The target was an isochorismatase-like domain-containing protein from Gammaproteobacteria: MDVLLVVDMQQGPISNSDKYDAAGVVERINLLSQQVRNNGGKVIFIQHDGTAEEQLSAHSDGWQILKALRQSDQDSTVRKTTNDAFHNTQLSLMLSRIGASRLIFCGWATDFCVDTSIRAAISRDYQVCVAADCHTVSDREHLSAEQIITHHNWVWSQMLSSSGPPQVIPQAEIY

The starting design was a 74-residue minibinder: SAEEAKLDFLSDEFKQEITFAGGVLAGEPPETLAEELKQEFLAFAYPQVTDGEFEKLKVLVQKIADAYLAKVNQ

This is the structural model for those sequences.
Amino acid sequence: MDVLLVVDMQQGPISNSDKYDAAGVVERINLLSQQVRNNGGKVIFIQHDGTAEEQLSAHSDGWQILKALRQSDQDSTVRKTTNDAFHNTQLSLMLSRIGASRLIFCGWATDFCVDTSIRAAISRDYQVCVAADCHTVSDREHLSAEQIITHHNWVWSQMLSSSGPPQVIPQAEIY
Amino acid sequence: SAEEAKLDFLSDEFKQEITFAGGVLAGEPPETLAEELKQEFLAFAYPQVTDGEFEKLKVLVQKIADAYLAKVNQ
Repeated sequence: MDVLLVVDMQQGPISNSDKYDAAGVVERINLLSQQVRNNGGKVIFIQHDGTAEEQLSAHSDGWQILKALRQSDQDSTVRKTTNDAFHNTQLSLMLSRIGASRLIFCGWATDFCVDTSIRAAISRDYQVCVAADCHTVSDREHLSAEQIITHHNWVWSQMLSSSGPPQVIPQAEIY
Repeated sequence: SAEEAKLDFLSDEFKQEITFAGGVLAGEPPETLAEELKQEFLAFAYPQVTDGEFEKLKVLVQKIADAYLAKVNQ
């Protein structure tokens, strides 16, 4: 079974966004989530509990899943407090219950929660797919967002894993 | 408070899990499923909380299990 993990796409970080191509990323995540559902897969939103400074305090307006993302009643949500979507969460157990085989990653931030969770999935022997054009980040002092995204897509595509290198491909090519 | 935030996080984790498992394991009697999931979740949560927090969590988890059973038995 395919499982789409939509990482940290929440109102605070994404609204009024300095994130690279945020509107395009949101549109492509909506297409991808519907493709996953249509192919008998599962969509799980990863929701980060953060600080007030981050606009991610639990139950605040900023903490809510981004309103522009289309959710289905069949989707699930998993909350996290670290960069790792697996650490001290129910995610591993939920994936085991449905017989998840391939995990498809998208969301924010390319170089933090998305990257950390991809690597955690690799270490857990999952088959990993990264939607190459469905993750985003802001500029860092030393690298542009576009450089960060391009570099991480390349690194993931080269990683050694028990299930072969992660597939890093555009949303439109996943199905 | 930090205690309240932790209990909110953990109780929501159980609520998501019991809702999720109810959709996947539909062949199992709801009362049996709720009890098994409650015991499994409490074991998962135990090392993450103090004894006082664990006692409060047990009450919250039981309330969530009861609400789940009330809903599926409508």

The site on the target included a helical stretch bearing Q90, the hydrophobic L93, M94 and I98, and the positively charged R97. Beside it lay strand residues such as I44, T77 and R79, and loop residues such as H59, N88 and T89. All structures and binding effects here were computed rather than measured, and may be mistaken. The starting binder could not be placed reliably on the target.

In step 1, the E40Y/F44R variant was predicted to be a weaker binder than the start. Binder helix 2 traded an acid for an aromatic ring, and another ring for a positive charge. Without a trustworthy pose, contacts could not explain the result.

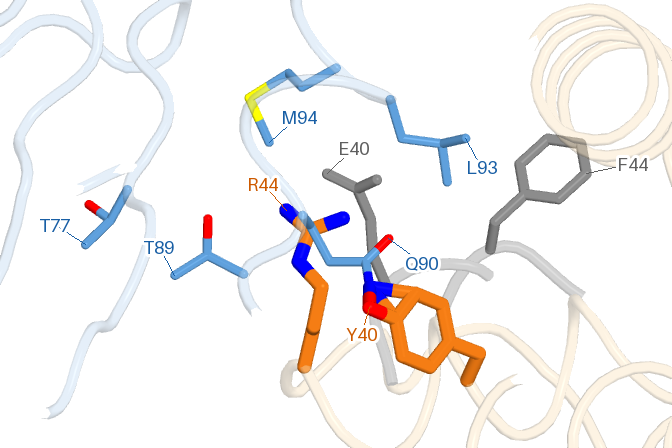
E40Y/F44R near target T89, Q90 and L93, with the old binder laid onto the new pose, old side chains gray, new ones orange and target residues blue. Here and below, any dashes link polar atoms that lie close in one sampled model; a bond that most other predictions lack is treated as absent in the text.

Step 2, Q16Y against this target: unfavorable, by prediction. A bulky aromatic replaced an amide in binder helix 1, but the placement remained uncertain, and so did the cause.

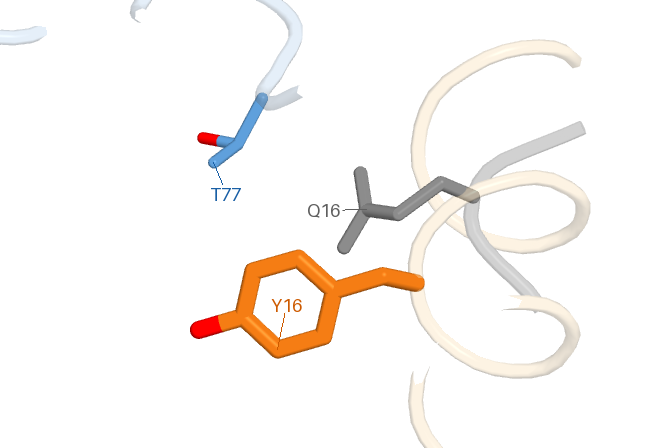
Q16Y beside target T77.

In step 3, Q48N was evaluated for its effect on binding, and the computed call was unfavorable. The mutation shortened an amide side chain in binder helix 2, again with no dependable contacts to interpret. The start remained the best design so far.

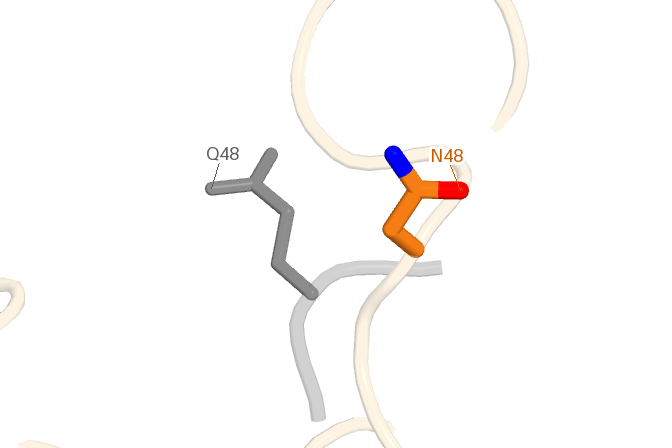
Q48N, with the old binder laid onto the new pose and no target residue near enough to draw.

In step 4, the E13Q variant's predicted affinity rose far above that of the start. The binder now took a definite position, with its Q13, in helix 1, hydrogen bonding to the backbone of target R79 and Q90 and resting against T89. Glutamine is about the size of glutamate, but it is neutral and can donate hydrogen bonds, which probably suited a position so close to the target's backbone. E13Q was carried forward.

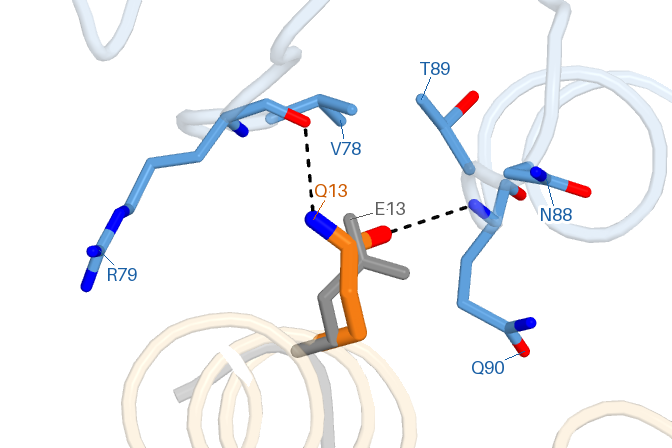
E13Q among target R79, N88, T89 and Q90.

Step 5 modeled D8E/Q48K, which appeared to impair binding. In binder helix 1, E8 kept the hydrogen bond to target H59 and the salt bridge to R79, while binder K48 lay against target N88 as the glutamine had. Elsewhere, binder A21 lost touch with target R97, and binder F44 with target T89. A small shift of the interface may have been responsible, but neither mutation could be blamed alone.

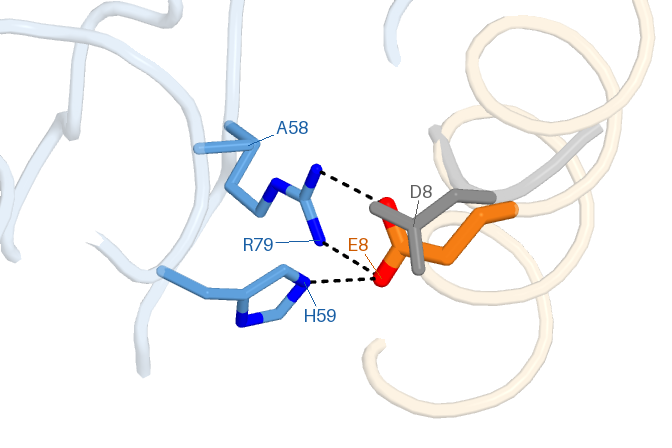
D8E beside target H59 and R79.

In step 6, the E17M/A21V variant was predicted to be a far stronger binder than the best design so far. In binder helix 1, E17 had touched target L93 and formed a salt bridge with R97, whereas M17 settled against target Q90, L93 and M94. Binder V21 kept the alanine's contact with target R97 and also reached M94. Meanwhile, binder F20 gained target I44 and S76, and binder E36 paired with target R97. The pair of mutations plausibly covered the hydrophobic patch better while leaving the arginine an acidic partner. Both were kept.

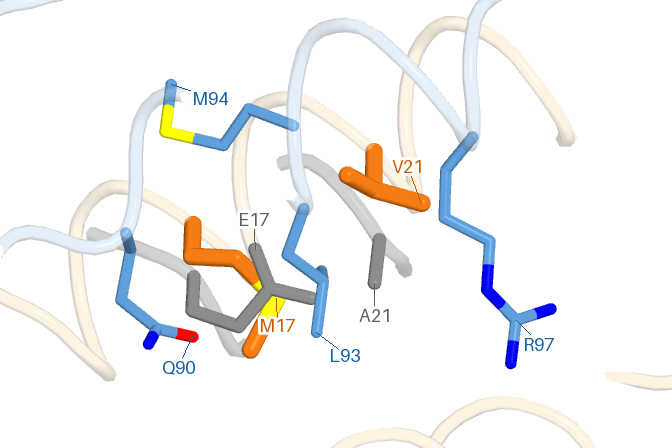
E17M/A21V against target Q90, L93, M94 and R97.

Step 7, V21Y against this target: strongly unfavorable, as computed. Where valine had touched target M94 and R97, tyrosine also reached L93 and I98 and hydrogen bonded to that helix's backbone. However, binder D12 and Q13 lost their bonds to target R79, and binder F41 left target Q90, although Q13 found new contacts nearby. The large ring may have won its local contacts by displacing the rest of the binder.

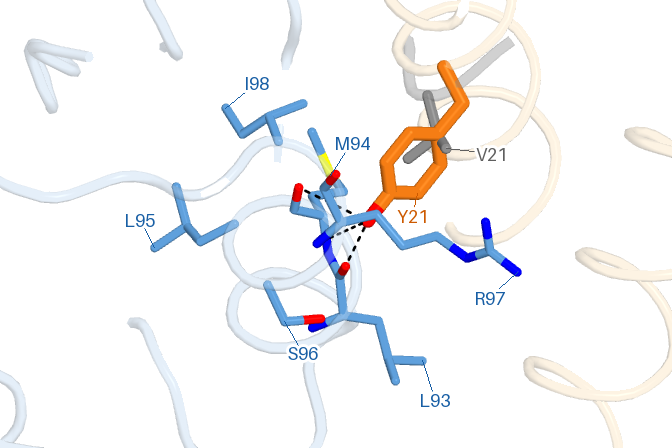
V21Y beside target L93, M94, R97 and I98.

In step 8, V24E/L33K was evaluated, and the predicted effect on binding was unfavorable. Binder V24, in helix 1, had rested on target I98, which the glutamate only grazed. In binder helix 2, L33 had skimmed target R97, and the lysine brought a like charge close to it. Lost hydrophobic packing, repulsion or both could have accounted for the decline.

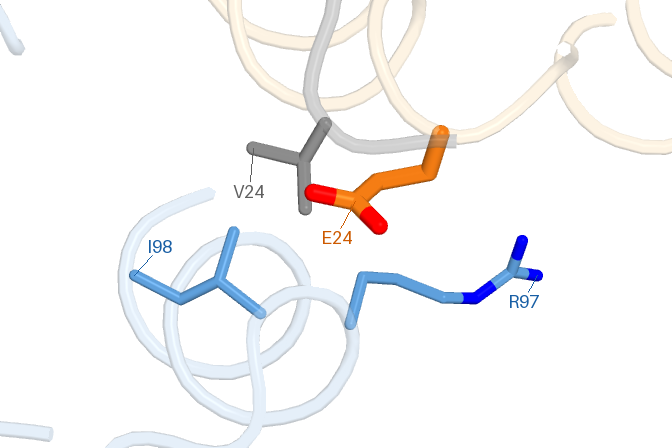
V24E near target R97 and I98, with the old binder laid onto the new pose.

In step 9, the Q16Y/F41Y variant's expected affinity sank far below that of the best design so far. Binder Q16 had lain against target T77, and binder F41, in helix 2, against target Q90. With the tyrosines, the complex no longer had a reliable arrangement. Q16Y had also fared poorly alone, which cast suspicion on it without clearing F41Y.

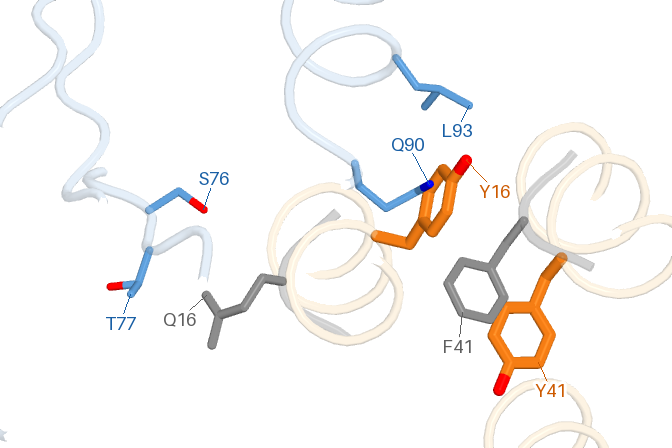
Q16Y/F41Y near target T77 and Q90, with the variant laid onto the earlier design's pose.

Step 10 modeled E36D/F44Q, which appeared to impair binding severely. In binder helix 2, the shorter D36 gave up the salt bridge to target R97. Binder F44 had covered target N88, T89 and Q90, whereas the glutamine only brushed Q90 and L93. Both the acid's reach and the ring's broad surface may have mattered, though this step did not separate them.

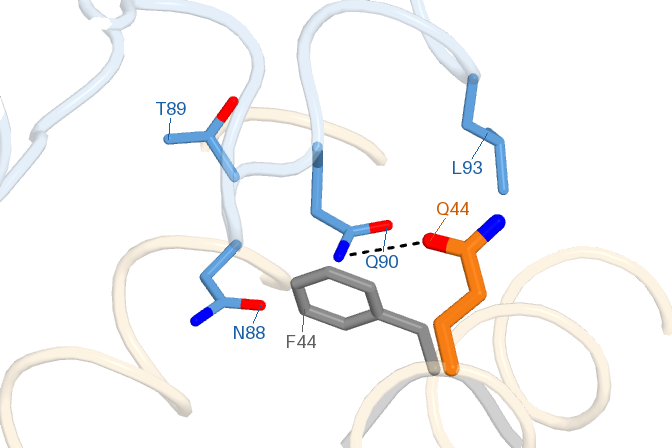
F44Q near target N88, T89, Q90 and L93.

In step 11, the V21W variant was computed to be a far weaker binder than the best design so far. Tryptophan added target I98 to the valine's contacts. Yet binder D12 lost its salt bridge to target R79, and binder Q13 exchanged its bonds to the backbone of target R79 and Q90 for others. Together with V21Y, this suggested that the position had little room for a large aromatic.

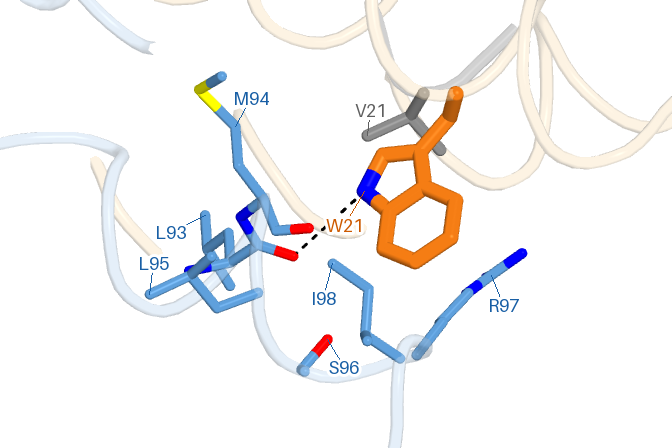
V21W beside target M94, R97 and I98.

Step 12, Q13E against this target: strongly unfavorable in the prediction. Binder Q13 had bonded to the backbone of target R79 and Q90, and restoring glutamate left the whole placement uncertain again. Even with M17 and V21 present, the binder seemed to depend on the neutral amide.

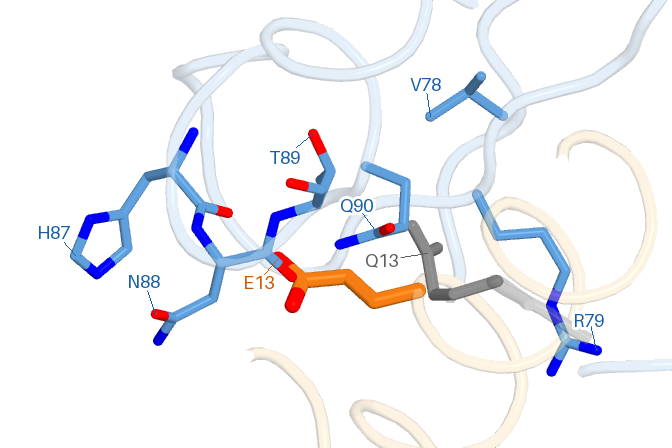
Q13E near target R79, T89 and Q90, with the variant laid onto the earlier design's pose.

In step 13, Y46R was evaluated for its effect on binding, and the computed call was favorable. Neither side chain, in binder helix 2, made lasting contact with the target. Elsewhere, binder F9 gained target D49, while binder Q13 left target R79 and T89, bonded to the backbone of target N88, and used its own backbone to bond to target Q90. Similar Q13 shifts had accompanied the aromatics at position 21, so the contacts did not explain the gain. Y46R was carried forward.

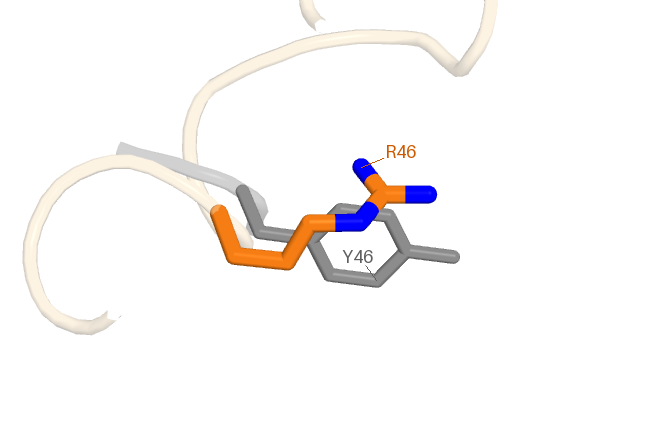
Y46R, with no target residue near enough to draw.

In step 14, the D8N variant's predicted affinity stayed about level with that of the best design so far. Binder D8 had made a hydrogen bond to target H59 and a salt bridge to R79, while the asparagine held no persistent contact. Polar interactions compete with water, so these may have contributed little overall. The mutation was not kept.

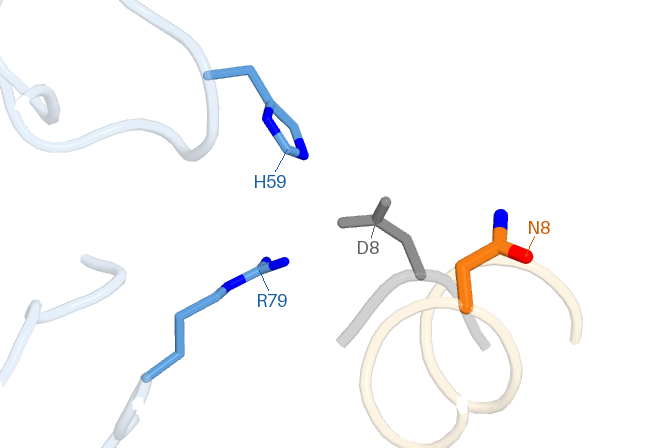
D8N near target H59 and R79.

Step 15 modeled M17I/L25Y, which appeared to impair binding greatly. Binder I17 met target Q90, L93 and M94 as methionine had, and binder loop position 25 hardly reached target R97 before or after. However, binder F20 lost target I44, binder V21 lost target M94, and the backbone of binder Q13 lost its bond to target Q90. The branched isoleucine may have disturbed its neighbors' fit, but L25Y could also have contributed.

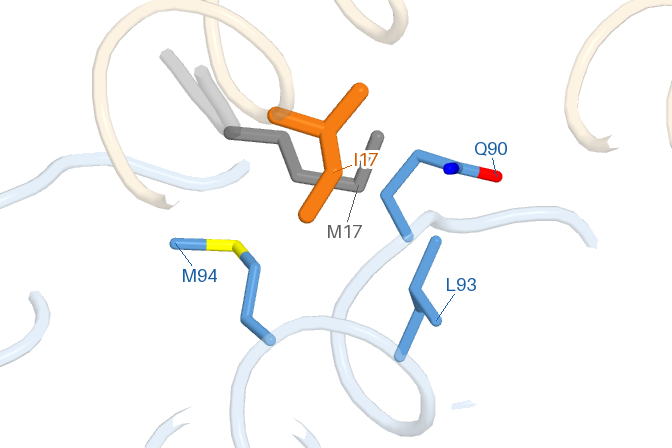
M17I against target Q90, L93 and M94.

The best design overall carried E13Q/E17M/A21V/Y46R and was predicted to bind far better than the start, with a well-defined interface: SAEEAKLDFLSDQFKQMITFVGGVLAGEPPETLAEELKQEFLAFARPQVTDGEFEKLKVLVQKIADAYLAKVNQ

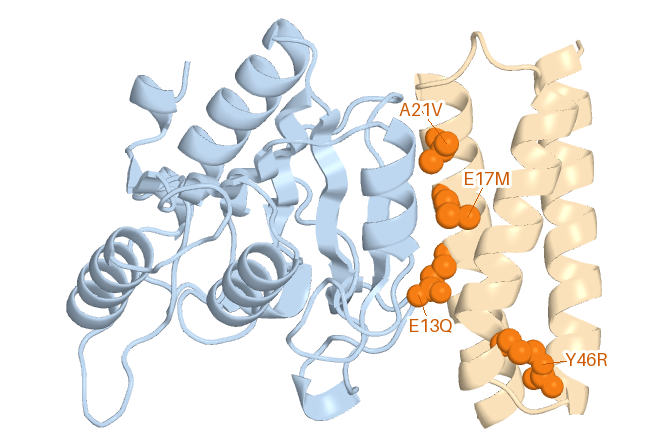
The final complex, with the target pale blue, the binder pale orange and the side chains that differ from the start as orange spheres.

For this target, the predictions favored a binder whose helix 1 offered a neutral amide at position 13 to the target's backbone, followed by hydrophobic side chains: flexible M17, aromatic F20, and compact V21 and V24 over target I44, L93, M94 and I98. Binder F9 and D12 lay against target R79, while the charge at binder position 8 seemed dispensable. In helix 2, the favored design set F44 against target N88, T89, Q90 and L93, paired its E36 and E40 with target R97, and carried R46 for reasons that remained unclear.

The predictions disfavored glutamate at binder position 13, large aromatics at 21 and tyrosine at 16. With less certainty, because the mutations came in pairs, they also argued against isoleucine at 17, a charge at 24, a shorter acid at 36, loss of the ring at 44, and a positive charge beside target R97.